The target is filamentous hemagglutinin.

Target sequence: MPKIHVMSVIGSAVPAPLRADGLLACWYVVSDGVAVGGPFTSRAAAQLTASRETHRTAQHSTQH

Starting minibinder: MLTAKERQFITVVEYYAIDAQDMINNPDLYSGWTKERLEERLKQAKDAHKLLKREARKLEKESGNPIFTAAVAKYEPTFEKFEKALEELAKAR

All structures and binding effects here are computed estimates that only experiments could confirm.

Would W33F tighten or loosen the binder's predicted grip on the target?

Result: Neither, likely. In a binder loop, W33 rests against target H5, D32 and G33. The smaller phenylalanine keeps G33 and trades the other two for V30, apparently an even exchange. The starting design remains the parent, the best design so far.

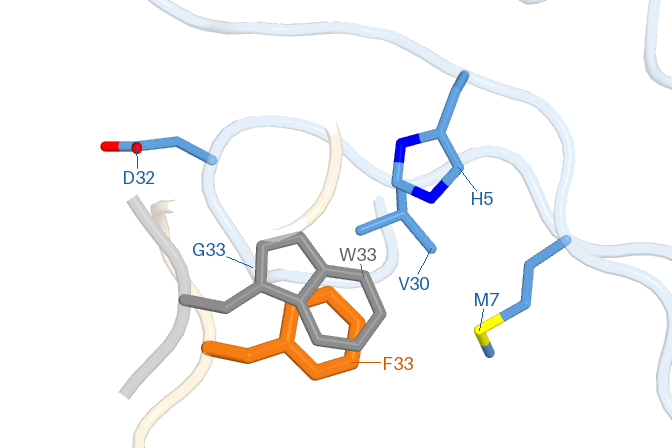
W33F beside target H5, M7, V30, D32 and G33, with the old side chain gray, the new one orange and target residues blue. These views use one predicted model apiece and draw its polar contacts as dashes; a bond that most other predictions lack is treated as absent in the text.

Is E14K predicted to be deleterious to binding?

Result: No, it is neutral. Neither side chain at this position in the binder's first helix makes steady contact with the target, which may be why reversing the charge matters so little. The parent stays.

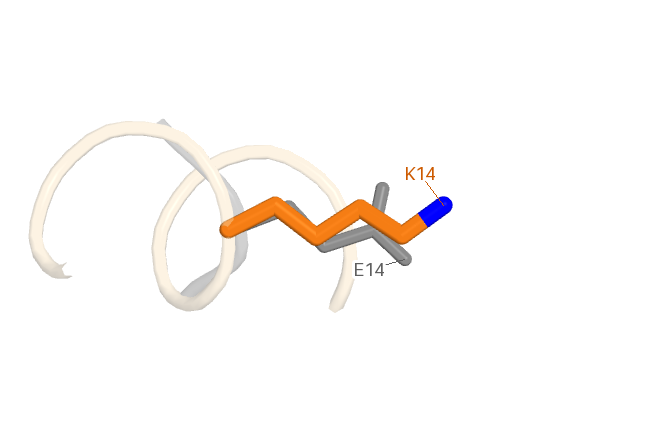
E14K, with no target residue near enough to draw.

Is the candidate with D22E, L29E, R37K and R41H expected to bind less well than the parent?

Result: Yes, far less well, and it is dropped. Binder E22 keeps the salt bridge to target R43, and loop residue E29 still lies against target H5. In the second helix, however, K37 and H41 lose the hydrogen bonds their arginines made to the target backbone at G33 and S8, respectively. Shorter reach is a plausible cause, though no substitution is tested alone.

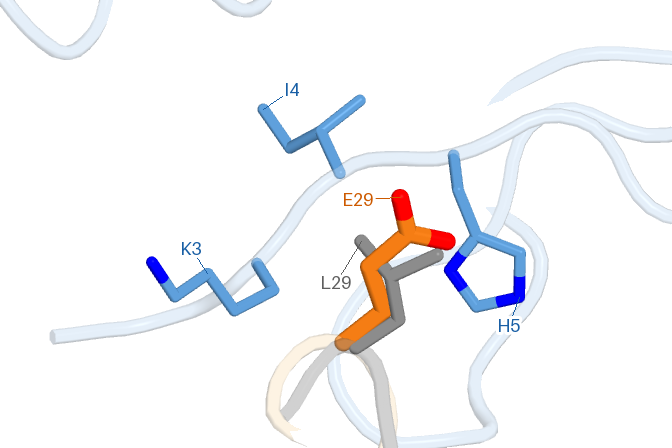
L29E beside target K3, I4 and H5.

What's L51V likely to do to predicted binding?

Result: Likely enhance it. In the second helix, L51 only grazes target I10, G11 and L24, whereas valine settles against G11. Binder D47 also gains a hydrogen bond to target S12, while binder V12 loses contact with target L24. The compact valine may let the helix sit closer to the target loop. This candidate becomes the parent.

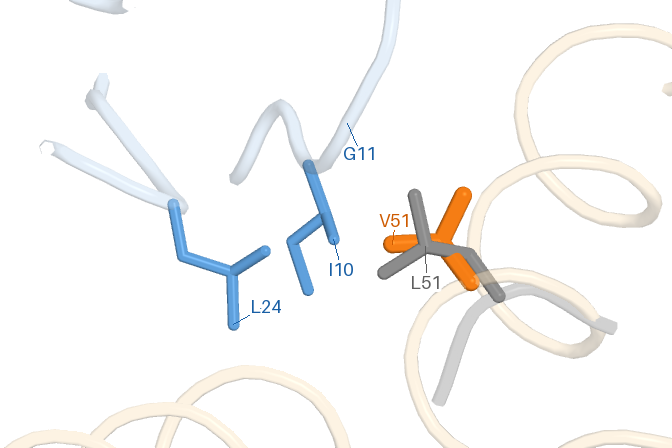
L51V beside target I10, G11 and L24.

Does N26D reduce the binder's predicted affinity?

Result: No, affinity seems steady. Loop residue N26 has no lasting target contact, while aspartate forms a salt bridge with target K3. Exposed charge pairs often gain little over their interactions with water, which could apply here. The parent is unchanged.

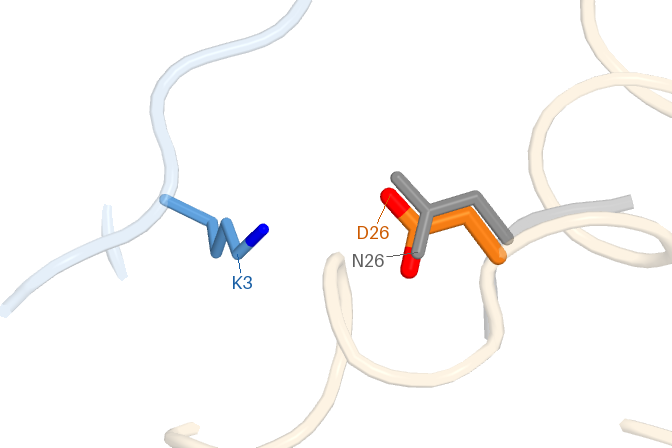
N26D beside target K3.

Would Y16H tighten or loosen the modelled grip?

Result: Neither, likely. On the first helix, Y16 leans on target S8 and I10; histidine keeps I10 and hydrogen bonds to S8. Binder D19 adds a hydrogen bond to target W27, and binder W33 reaches target V30. These gains may merely offset the smaller ring, and the parent stays.

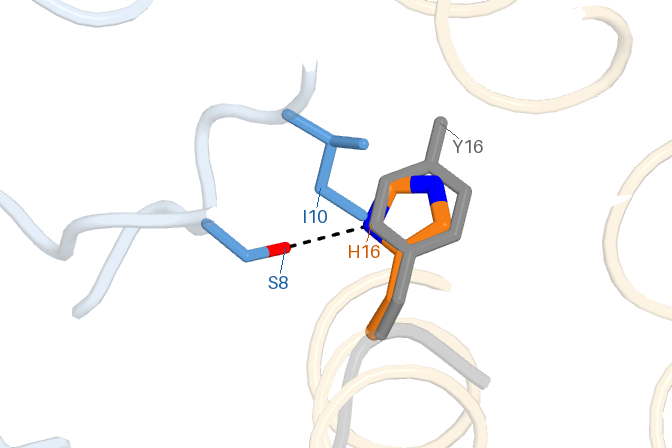
Y16H beside target S8 and I10.

Is combining D19H, W33H, R37N and D47Q predicted to be deleterious?

Result: Yes, severely, so the parent stays. In the parent, D19 bonds to target S8 and R43, W33 covers target H5, D32 and G33, and R37 and D47 hydrogen bond to the target's G33 backbone and S12, respectively. The candidate cannot be placed reliably on the target, so its contacts are unknown. Losing the negative charge beside target R43 is one suspect among several.

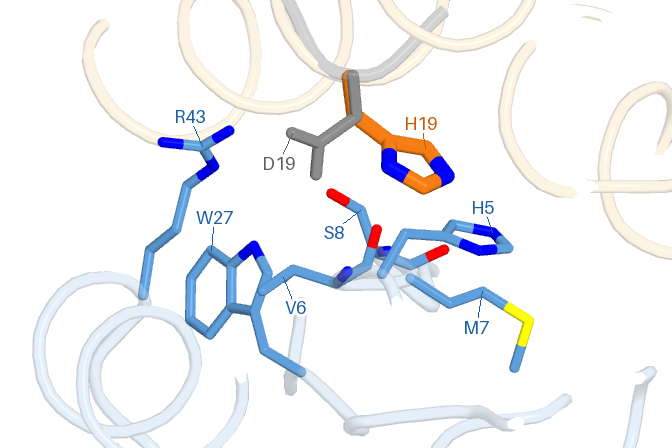
D19H, laid onto the parent's pose, beside target H5, V6, M7, S8, W27 and R43.

Is the candidate with Y15D, Y16H, N26D and W33F expected to bind less well than the parent?

Result: No, it is predicted to bind better, and all four substitutions carry forward. First-helix D15 lies against target W27 and R43 as the tyrosine did, but brings a negative charge to the arginine's neighborhood. Binder H16 again hydrogen bonds to target S8, D26 pairs with target K3, and F33 meets target V30 and G33. Binder I18 now touches target R43, while binder D19 adds contact with target V6 and a hydrogen bond to W27.

Three of these substitutions were neutral individually, so Y15D is a tempting explanation. It is never tested alone, however, and small gains could be adding up.

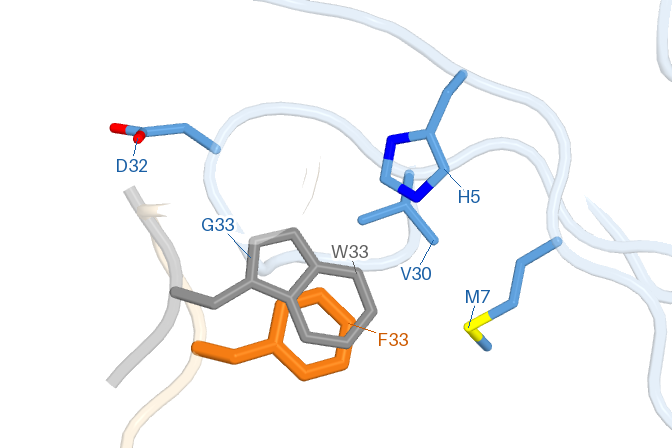
W33F beside target H5, M7, V30, D32 and G33.

What are K5S, F9L and E36K together likely to do to predicted binding?

Result: Likely enhance it, making this the new parent. Binder positions 5 and 36 have no steady target contact before or after, and L9 only brushes target L24, where F9 sat firmly. Nearby on the first helix, Q8 gains contact with target L23 and hydrogen bonds to the backbone of G22 and L24. Smaller neighbors may give the glutamine room, but the credit cannot be divided.

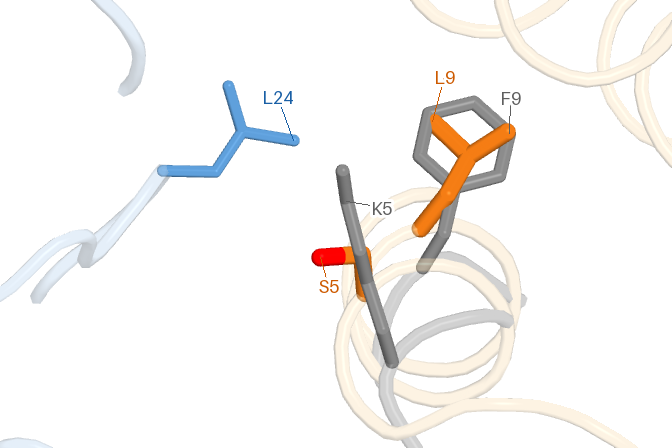
F9L and K5S with target L24.

Does R54K reduce the computed affinity?

Result: No, it seems steady. This second-helix position stays positive and has no stable target contact with either side chain. Binder D26 loses some packing against target K3 at no apparent cost. The parent keeps R54.

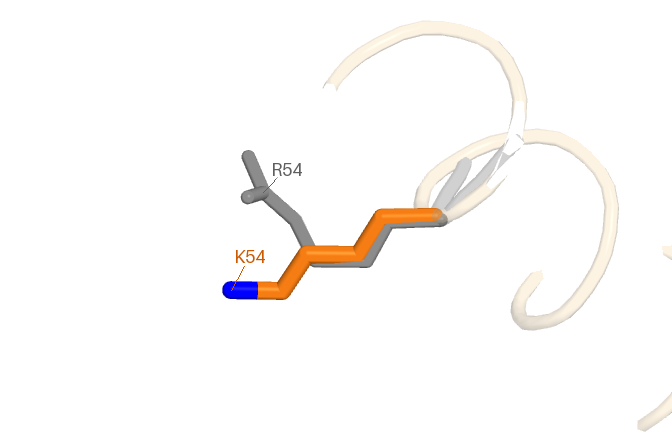
R54K, with no target residue near enough to draw.

Would Q8Y tighten or loosen the predicted grip?

Result: Neither, likely. Like glutamine, tyrosine lies against target L23 and L24, but its hydrogen bonds go to the backbone of L24 and A25 instead of G22 and L24. Binder E55 gains contact with target L24 as binder V12 loses it, and binder L29 loses its backbone hydrogen bond to target H5. The trades seem to balance, and Q8 stays.

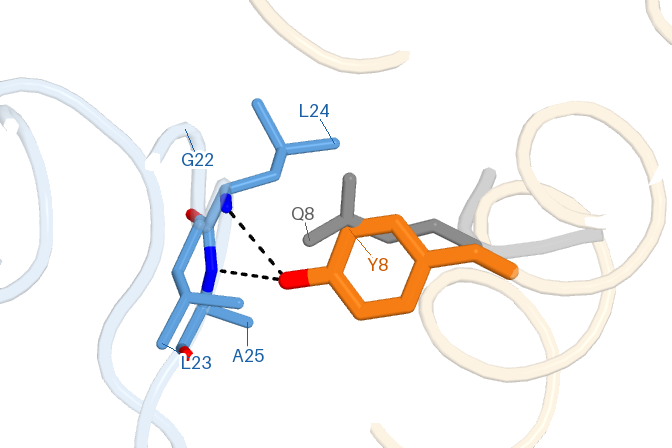
Q8Y beside target G22, L23, L24 and A25.

Is combining D15K, D28E and D47L predicted to be deleterious?

Result: Yes, strongly, and none is kept. Binder K15 still touches target W27 and R43, but now puts a positive charge beside the arginine, so repulsion is a reasonable guess. Loop residue E28 gains a salt bridge with target K3 while binder D26 loses packing there. Binder position 47 only skims target I10 and S12 either way. The effect of the lysine is not isolated.

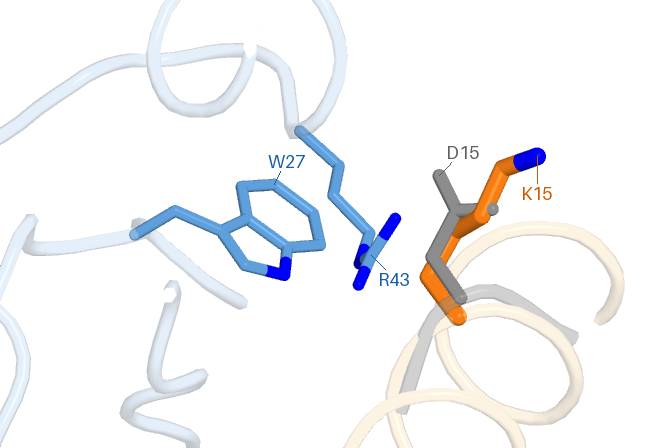
D15K beside target W27 and R43.

Is the candidate with V12A, D26N, F33Y and E80D expected to bind less well than the parent?

Result: Yes, far less well, so it is dropped. First-helix V12 nestles against target I10, L24 and A25, which alanine hardly reaches. N26 gives up the salt bridge to target K3, though binder D28 forms one instead. Y33 leaves target V30 for H5 and D32, keeping G33 and hydrogen bonding to H5. Position 80, in the third helix, stays out of contact.

Hydrogen bonds from binder D19 to target W27 and from binder L29 to target H5 also disappear. Lost hydrophobic packing at binder position 12 may matter most, but the causes are entangled.

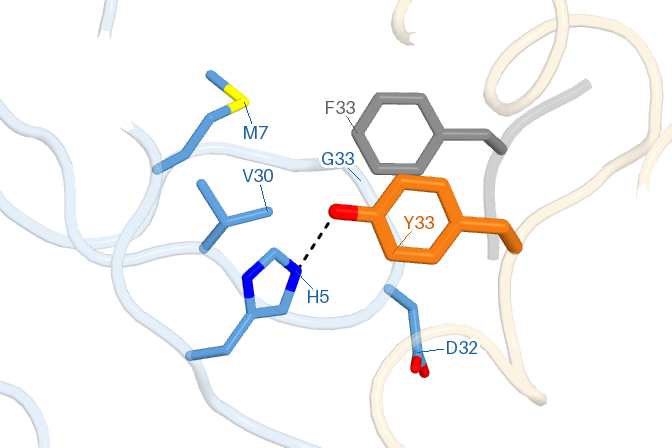
F33Y beside target H5, M7, V30, D32 and G33.

What's L52V likely to do to predicted binding?

Result: Likely nothing. Both side chains reach target I10 from the second helix, so the smaller hydrophobic group appears sufficient. The parent keeps L52.

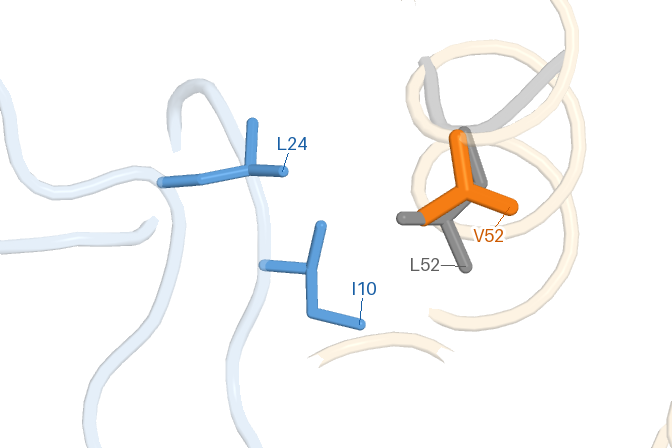
L52V beside target I10 and L24.

Does Q8F reduce the binder's predicted affinity?

Result: Yes, affinity seems to decrease. Phenylalanine still touches target L24 but loses L23 and the backbone hydrogen bonds to G22 and L24. Binder D26 also loses packing against target K3. Tyrosine, which differs from phenylalanine only by a hydroxyl, was tolerated here, so the missing hydrogen bonds are a likelier cause than the ring's bulk. Q8 stays.

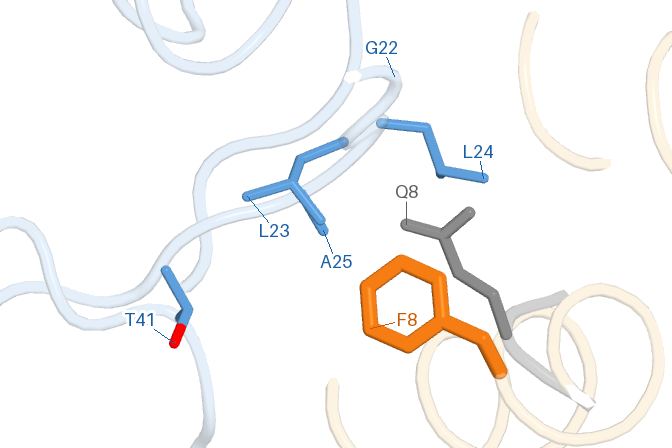
Q8F beside target G22, L23, L24, A25 and T41.

Is D28E alone predicted to be deleterious?

Result: No, it is neutral, and the parent stays. Binder D28 scarcely reaches target K3, while the longer glutamate lies against it and forms a salt bridge. Binder D26 already pairs with that lysine, so another acid may be redundant. This also points toward D15K or D47L as the source of the earlier large loss.

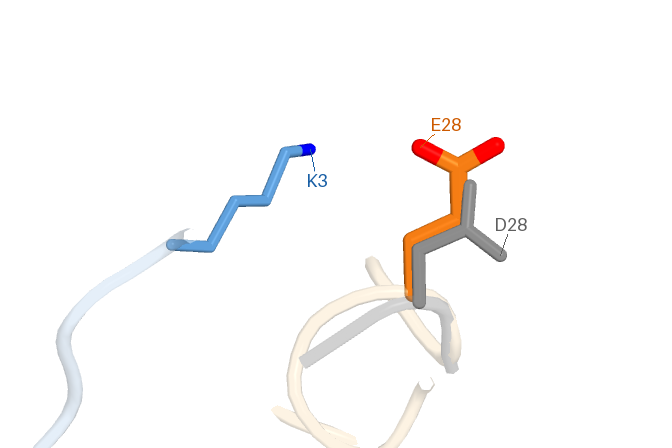
D28E beside target K3.

The best design overall carries K5S, F9L, Y15D, Y16H, N26D, W33F, E36K and L51V. It is predicted to bind far better than the starting design, with a confidently modelled interface.

Final sequence: MLTASERQLITVVEDHAIDAQDMINDPDLYSGFTKKRLEERLKQAKDAHKVLKREARKLEKESGNPIFTAAVAKYEPTFEKFEKALEELAKAR

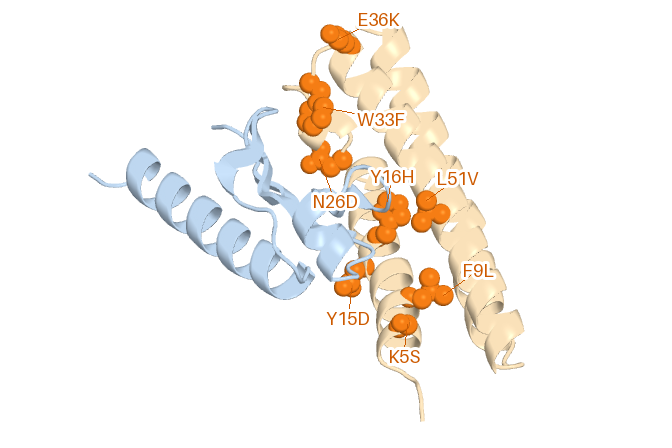
The final complex, with the target pale blue, the binder pale orange and side chains that differ from the start as orange spheres.

The predictions favor a binder that covers the hydrophobic patch around target I10, using binder V12, A48, V51 and L52. Valine beats leucine at 51, the only gain traced to a single substitution, while either serves at 52. Around target R43 they favor acids, with binder D19 and D22 forming salt bridges and D15 close by. Histidine or tyrosine suits binder position 16, next to target S8. In the binder loop, L29 and Y30 cover target H5, and phenylalanine or tryptophan at 33 sits on target G33. Adding a salt bridge to target K3 does little alone.

They also favor side chains that hydrogen bond to the target backbone: glutamine or tyrosine at binder position 8, and arginines at 37 and 41. The clearest thing to avoid is phenylalanine at 8. On the less direct evidence of combined substitutions, the predictions also argue against shrinking the binder's V12, placing a positive charge at 15, removing the acid at 19, or shortening those two arginines.